The target is bacterial small ribosomal subunit protein bS20.

Target sequence: MANHKSSLKRIRANEAKRLRNRYQHKTTRTMVKKLRATHDKVAASDLYKQVASALDKLAKKNIIHKNKAANQKSKLAKLVNKLAA

Starting nanobody, numbered sequentially along the chain: QVQLVESGGSLVQPGGSLRLSCAASGRTSSIYVMGWFRQAPGKEREFVAAISWTVDLANYADSAKGRFTLSRDNTKNTVYLQMNSLKPDDTAVYYCAASTSYFLGIDDEDYDYWGQGTQVTVSS

Computed backbone of the complex, before any changes:
Amino acid sequence: MANHKSSLKRIRANEAKRLRNRYQHKTTRTMVKKLRATHDKVAASDLYKQVASALDKLAKKNIIHKNKAANQKSKLAKLVNKLAA
Amino acid sequence: QVQLVESGGSLVQPGGSLRLSCAASGRTSSIYVMGWFRQAPGKEREFVAAISWTVDLANYADSAKGRFTLSRDNTKNTVYLQMNSLKPDDTAVYYCAASTSYFLGIDDEDYDYWGQGTQVTVSS
């Protein structure tokens, strides 16, 4: 039988993980917004590398599904490629 | 390999300011993110701030926002942490960290290289 001390430790660890995951997800959404508002192609291309890495990390941490990360990366890449030089 | 050397840790009074430096050397061309963590006695190491090496992006822990400012000098491979309005709760060993990923991570596991730490003490 699990004891109450062991269960409380697991609950606190899970809560800390949820907070970190929510923070990282929110930070990534902010970077996506910044990328969509960036109209210079060179700046947008550089920022895209940061955003793509963040989306991949969210998928690796199971914060978002890998298909969502791939779809967002594809849409953002097309957005950046359409920008005038 | 990459070596990180922190400097600037000191004893200061509450309300004071300090500027920490972290110089990177070695194979630094693979580094895309640098950050700061801190560890107070008896506590787990916690994220303070991180900055992208390639774009104008920085990430700050809530405890650092408004008081701490990251900057970088790419010609010297150095990042700076300007700490203002210091409080006794800011007393810790401050560690510089670097990542080969573009991800502005907040967890220890997101960073590949670590400095030895520099002691910051805020006491009257």

All structures and effects on binding here are computed predictions, not measurements.

What happens when the binder's CDR3 takes Y to A at position 102 and F to Y at position 103?

Result: The predicted effect is negative, so the starting design remains the running best. Binder Y102 originally rests against target K49 and Q50, and F103 against target Q24, A54 and K57. Removing the ring at 102 may cost packing, but the variant cannot be placed reliably.

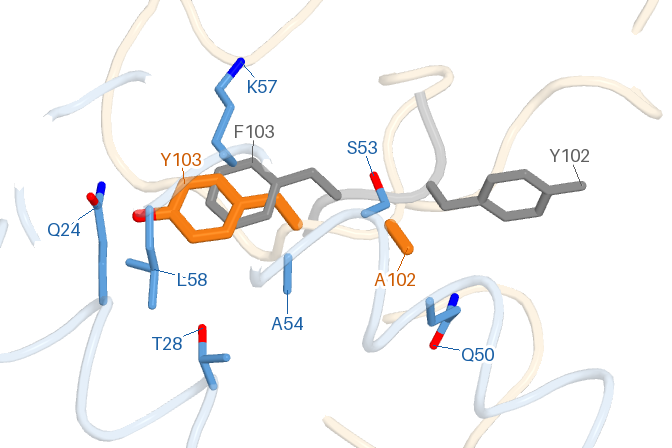
Y to A at position 102 and F to Y at position 103 near target Q50 and K57, with old side chains gray, new ones orange and target residues blue. Dashes in these pictures mark polar contacts in a single prediction; the text goes by what most predictions agree on, which may be fewer bonds.

What about V to F at position 55, L to F at position 57 and Y to A at position 102?

Result: The predicted effect is positive, and this variant becomes the running best. In a shifted pose, CDR2's F55 trades valine's target partners, D46 and Q50, for M31, K34, L47 and Q50. Binder position 57 moves from target M31, L47 and Q50 to T27, T30 and M31. The rings plausibly cover this partly nonpolar helical surface more fully.

Binder A102 meets target M31 and Q50, and its backbone hydrogen-bonds to target S53. Other hydrogen bonds rearrange too, so no single swap earns the credit.

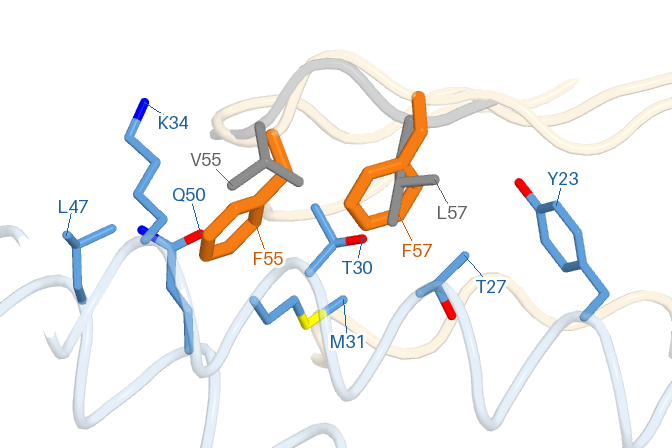
V to F at position 55 and L to F at position 57 near target T27, M31 and L47, with the old binder overlaid on the new pose.

How does this running best respond to A to T at position 58 and F to Y at position 103?

Result: The pair has a positive predicted effect and joins the running best. Binder position 58 keeps its backbone hydrogen bond to target Y23, and either ring at 103 lies against target Q24, K57, L58, K61 and I63. These unchanged contacts do not explain the gain. Both swaps from the first variant are now present, suggesting that their value depends on the accompanying CDR2.

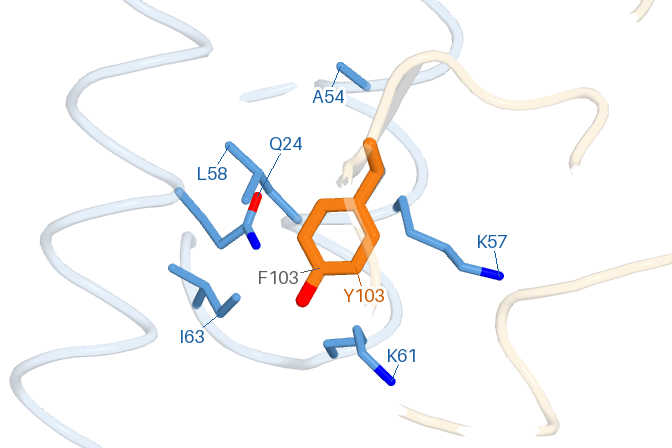
F to Y at position 103, among target Q24, K57, L58, K61 and I63.

What follows from F to W at position 55, T to G at position 58 and D to I at position 107?

Result: The predicted effect is strongly negative. No dependable pose emerges. Tryptophan may crowd the site at target M31 and L47, glycine may loosen CDR2, and isoleucine cannot keep binder D107's salt bridge to target K61.

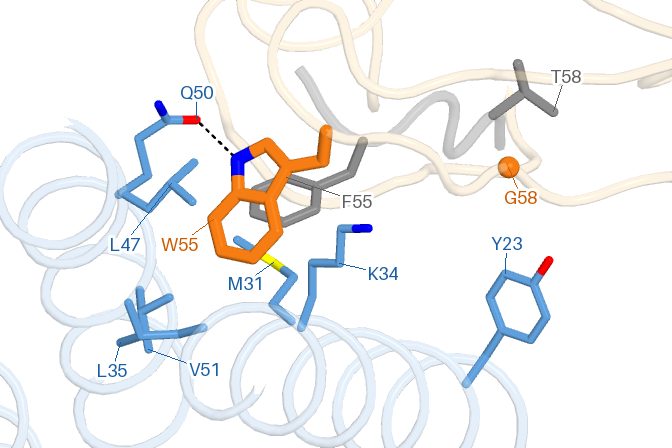
F to W at position 55 and T to G at position 58, near target Y23, M31 and L47.

How do F to H at position 55 and Y to F at position 103 fare?

Result: Their predicted effect is strongly negative. Binder H55 touches target L47 and hydrogen-bonds to Q50, but gives up M31 and K34 as the pose shifts. Binder F103 exchanges target I63 for A54. The smaller, more polar histidine may be a poor cover for methionine.

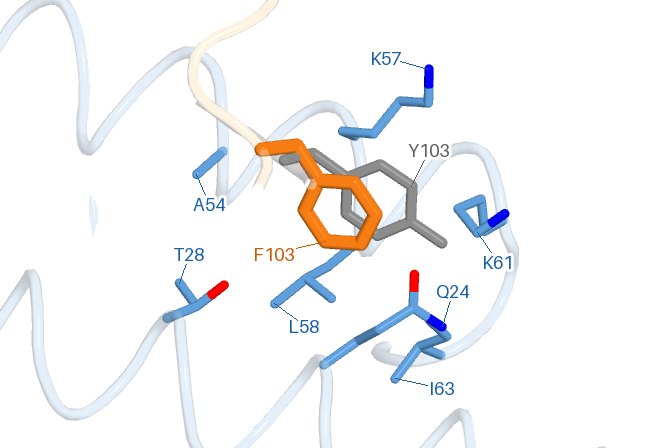
Y to F at position 103, near target A54, K57 and I63.

What if the swaps are S to P at position 101 and E to G at position 109?

Result: A large negative effect is predicted. Binder S101's hydrogen bond to the target S53 backbone and E109's salt bridge to target K61 give way to glancing contacts. Proline has no hydrogen-bond donor and glycine no charge, which may explain the drop.

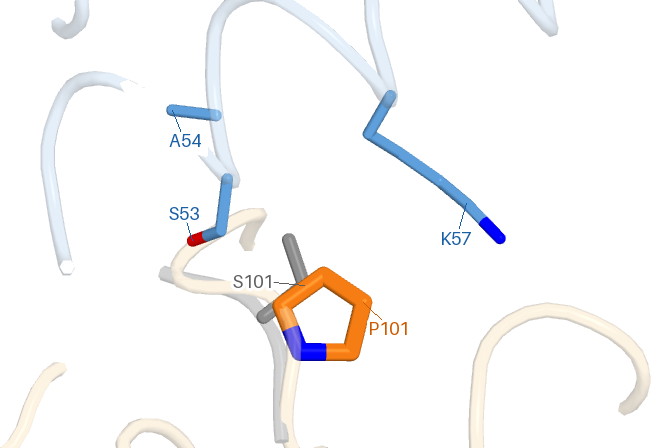
S to P at position 101, beside target S53, A54 and K57.

What comes of F to R at position 57, I to F at position 106 and D to N at position 110?

Result: The predicted effect is sharply negative. The variant's placement is uncertain. Arginine brings charge where binder F57 covers target T27, T30 and M31, phenylalanine adds bulk near target R20, and neutral asparagine cannot replace binder D110's salt bridges to target K57 and K61.

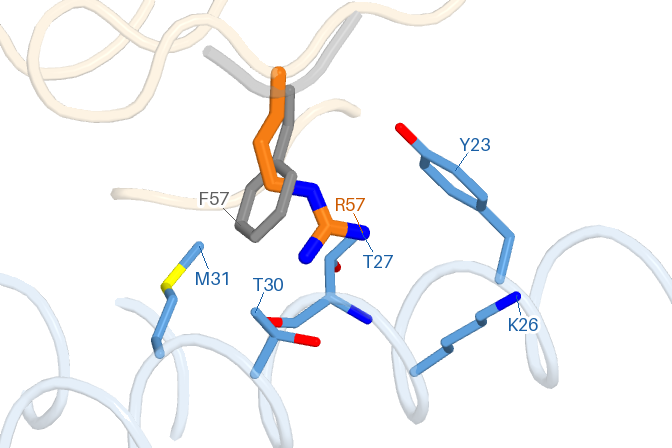
F to R at position 57 near target T27, T30 and M31, with the variant overlaid on the earlier pose.

How about N to I at position 59, Y to V at position 103 and D to W at position 107?

Result: Together they have a strongly negative predicted effect. Binder I59 still meets target Y23, but V103 leaves target K57, L58, K61 and I63, touching Q24, M31 and A54 in a shifted pose. Binder W107 lies against target L19 and R20, and that position's salt bridge disappears. Lost reach and charge may both matter.

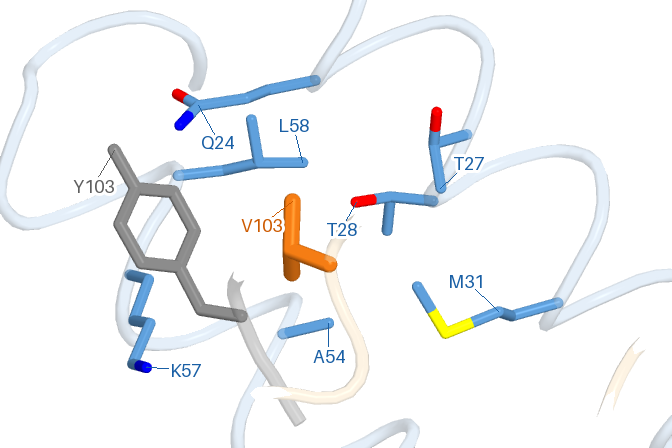
Y to V at position 103, near target Q24, M31 and A54.

What do A to S at position 102 and D to S at position 107 do?

Result: The predicted effect is large and negative. Without a trustworthy pose, the reasons are tentative: binder S102 adds a hydroxyl where alanine nestles against target M31, and S107 lacks the charge that pairs with target K61.

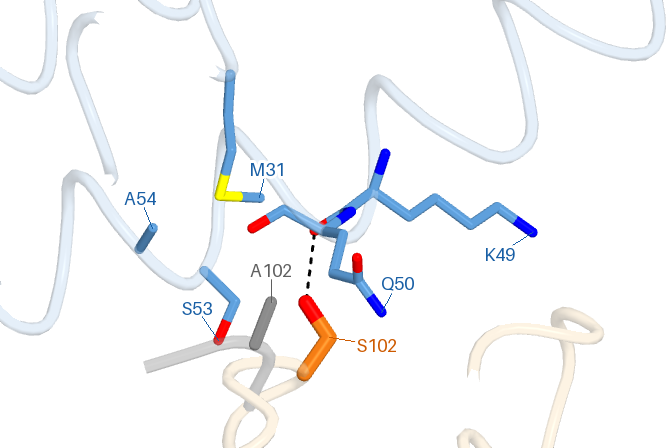
A to S at position 102, beside target M31, Q50 and S53.

What happens with Y to E at position 32, T to Y at position 54 and E to D at position 109?

Result: This variant's predicted effect is strongly negative. Its pose is unresolved. In the running best, binder Y32 leans on target Q50 and T54 hydrogen-bonds to it. New charge and bulk may disrupt that arrangement, while the shorter aspartate may reach target K61 less easily.

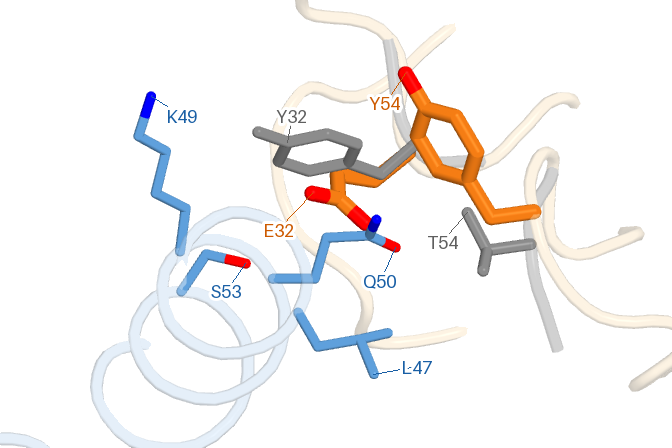
Y to E at position 32 and T to Y at position 54 near target Q50, with the variant overlaid on the earlier pose.

And T to I at position 54, S to G at position 101 and Y to F at position 103?

Result: A strongly negative effect is predicted. The binder finds no convincing placement. Each swap removes a hydroxyl, and those at 54 and 101 probably supply the hydrogen bonds to target Q50 and S53.

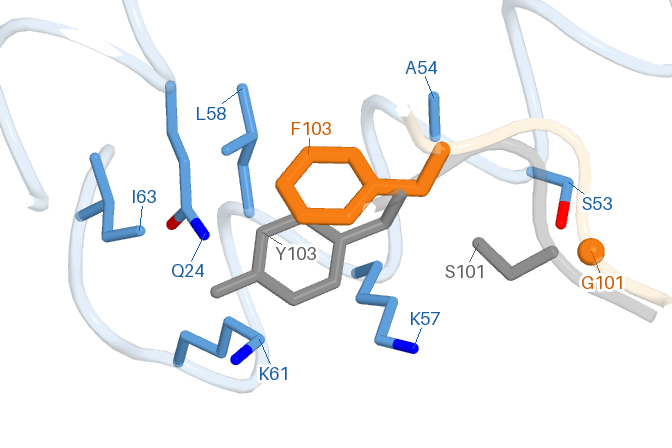
Y to F at position 103 and S to G at position 101, near target S53, K57 and I63.

How does the binder take F to H at position 57, I to L at position 106 and E to R at position 109?

Result: The predicted effect is heavily negative. The new contacts cannot be established. Histidine may be too polar for target M31, leucine changes the shape facing target R20, and arginine could repel target K61, which the original glutamate attracts.

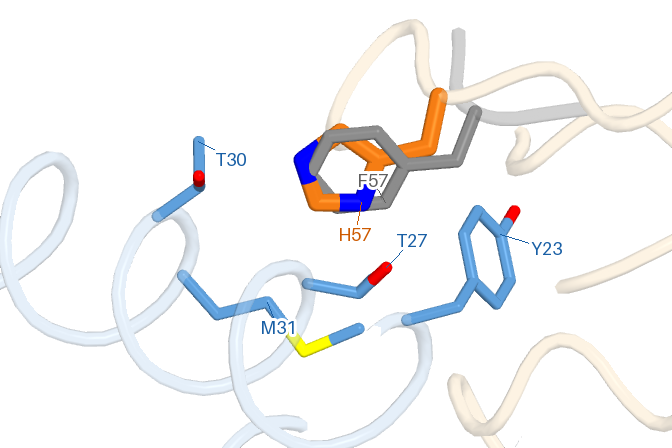
F to H at position 57, beside target T27, T30 and M31.

What about S to W at position 101, I to Y at position 106 and D to Q at position 110?

Result: These swaps carry a large negative predicted effect. No reliable pose is found. The bulky rings may not fit beside target S53 and R20, and glutamine removes the charge facing target K57 and K61.

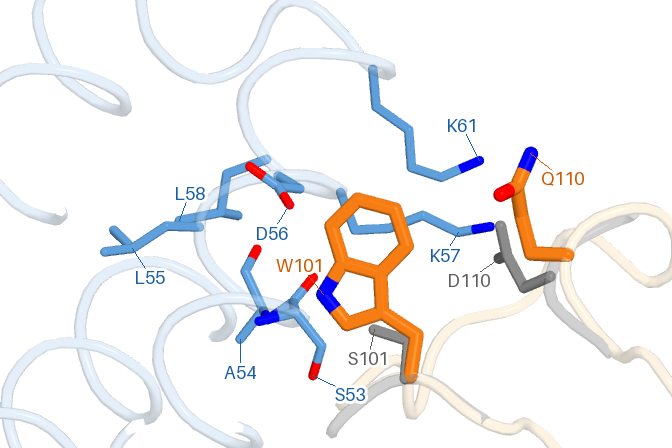
S to W at position 101 and D to Q at position 110 near target S53, K57 and K61, with the variant overlaid on the earlier pose.

What follows from F to M at position 57 and D to G at position 107?

Result: The predicted effect is strongly negative. Binder M57 keeps target T27 and T30 but loses M31, and G107 makes no lasting contact in place of the salt bridge. Binder S101 and A102 also lose their hydrogen bonds to target S53, suggesting that the disturbance spreads along CDR3.

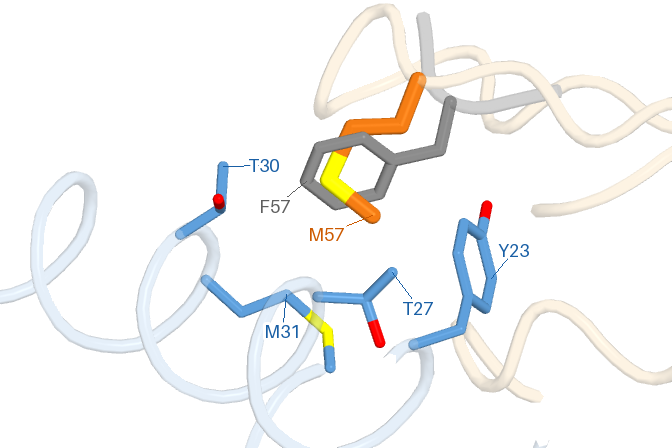
F to M at position 57, near target T27, T30 and M31.

How do S to G at position 101 and Y to L at position 103 fare?

Result: Their predicted effect is sharply negative. The binder's placement is unclear. Glycine removes the side chain facing target S53, and leucine probably cannot span the surface from target Q24 to I63 as tyrosine does.

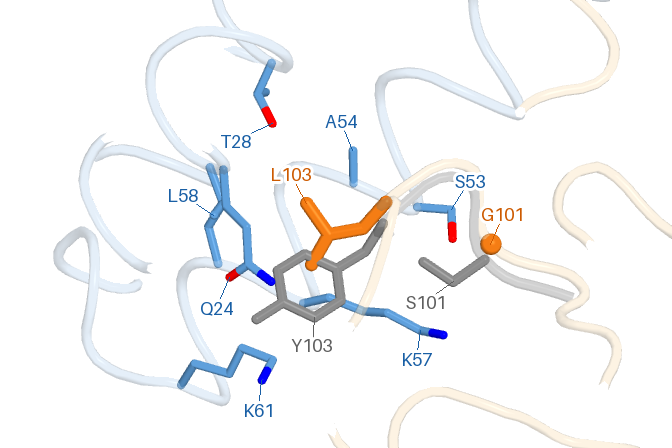
Y to L at position 103 and S to G at position 101, near target Q24, S53 and L58.

What comes of N to K at position 59, A to V at position 102 and L to M at position 104?

Result: A large negative effect is predicted. Binder K59 stays against target Y23, but V102 retains only target Q50, and M104 loses leucine's backbone hydrogen bond to target Q24. Binder F57 also leaves target M31. Branched valine may be too wide for alanine's place in this pose.

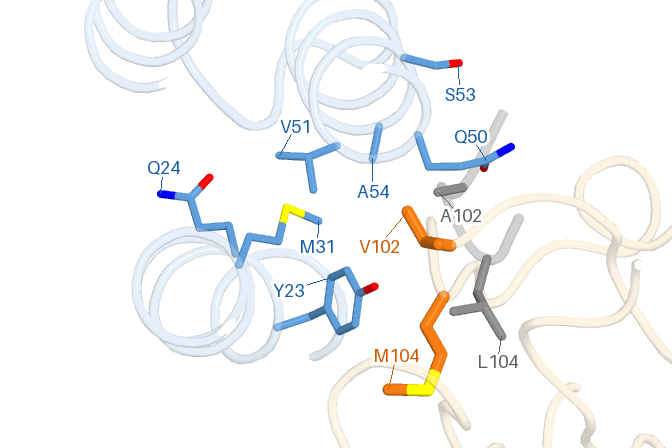
A to V at position 102 and L to M at position 104, near target Q24, M31 and Q50.

What if the swaps are N to E at position 59, A to I at position 102 and E to W at position 109?

Result: The predicted effect is strongly negative. No credible pose emerges. Glutamate introduces charge beside target Y23, isoleucine may crowd target M31 and Q50, and tryptophan cannot form a salt bridge with target K61.

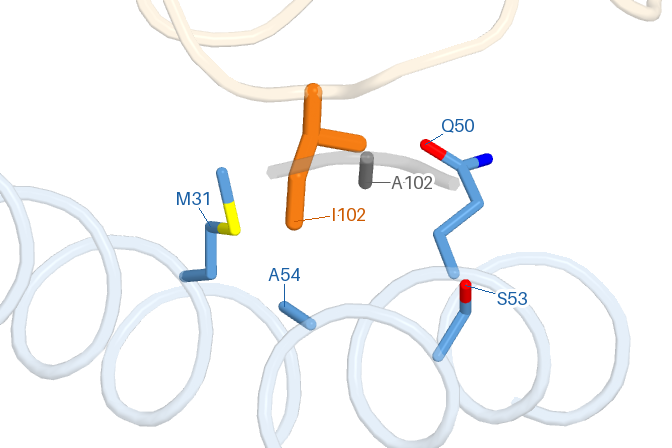
A to I at position 102, beside target M31, Q50 and S53.

The third variant is the overall best, carrying binder F55, F57, T58, A102 and Y103. Relative to the start, the predicted effect is strongly positive, though the modelled interface is only moderately certain.

Final sequence: QVQLVESGGSLVQPGGSLRLSCAASGRTSSIYVMGWFRQAPGKEREFVAAISWTFDFTNYADSAKGRFTLSRDNTKNTVYLQMNSLKPDDTAVYYCAASTSAYLGIDDEDYDYWGQGTQVTVSS

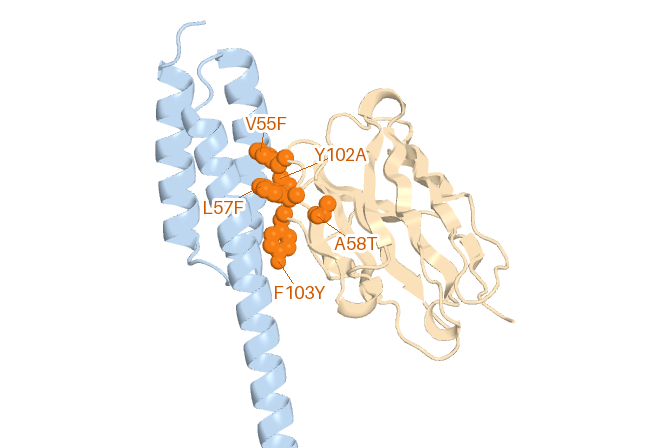
The final complex, with the target pale blue, the binder pale orange and side chains that differ from the start as orange spheres.

Against this target, the predictions favor phenylalanines at binder positions 55 and 57 around target M31. Alongside those rings, they favor a small alanine at 102 and a tyrosine at 103 that reaches target L58 and I63. Binder T54 and S101 provide compact hydrogen-bonding groups for target Q50 and S53, while acidic D107, E109 and D110 complement the target's K57 and K61 patch.

The predictions disfavor variants that replace either phenylalanine, enlarge 101 or 102, remove the ring at 103 or strip CDR3 of negative charge. Because every variant combines swaps, these preferences are best read as a set that works together.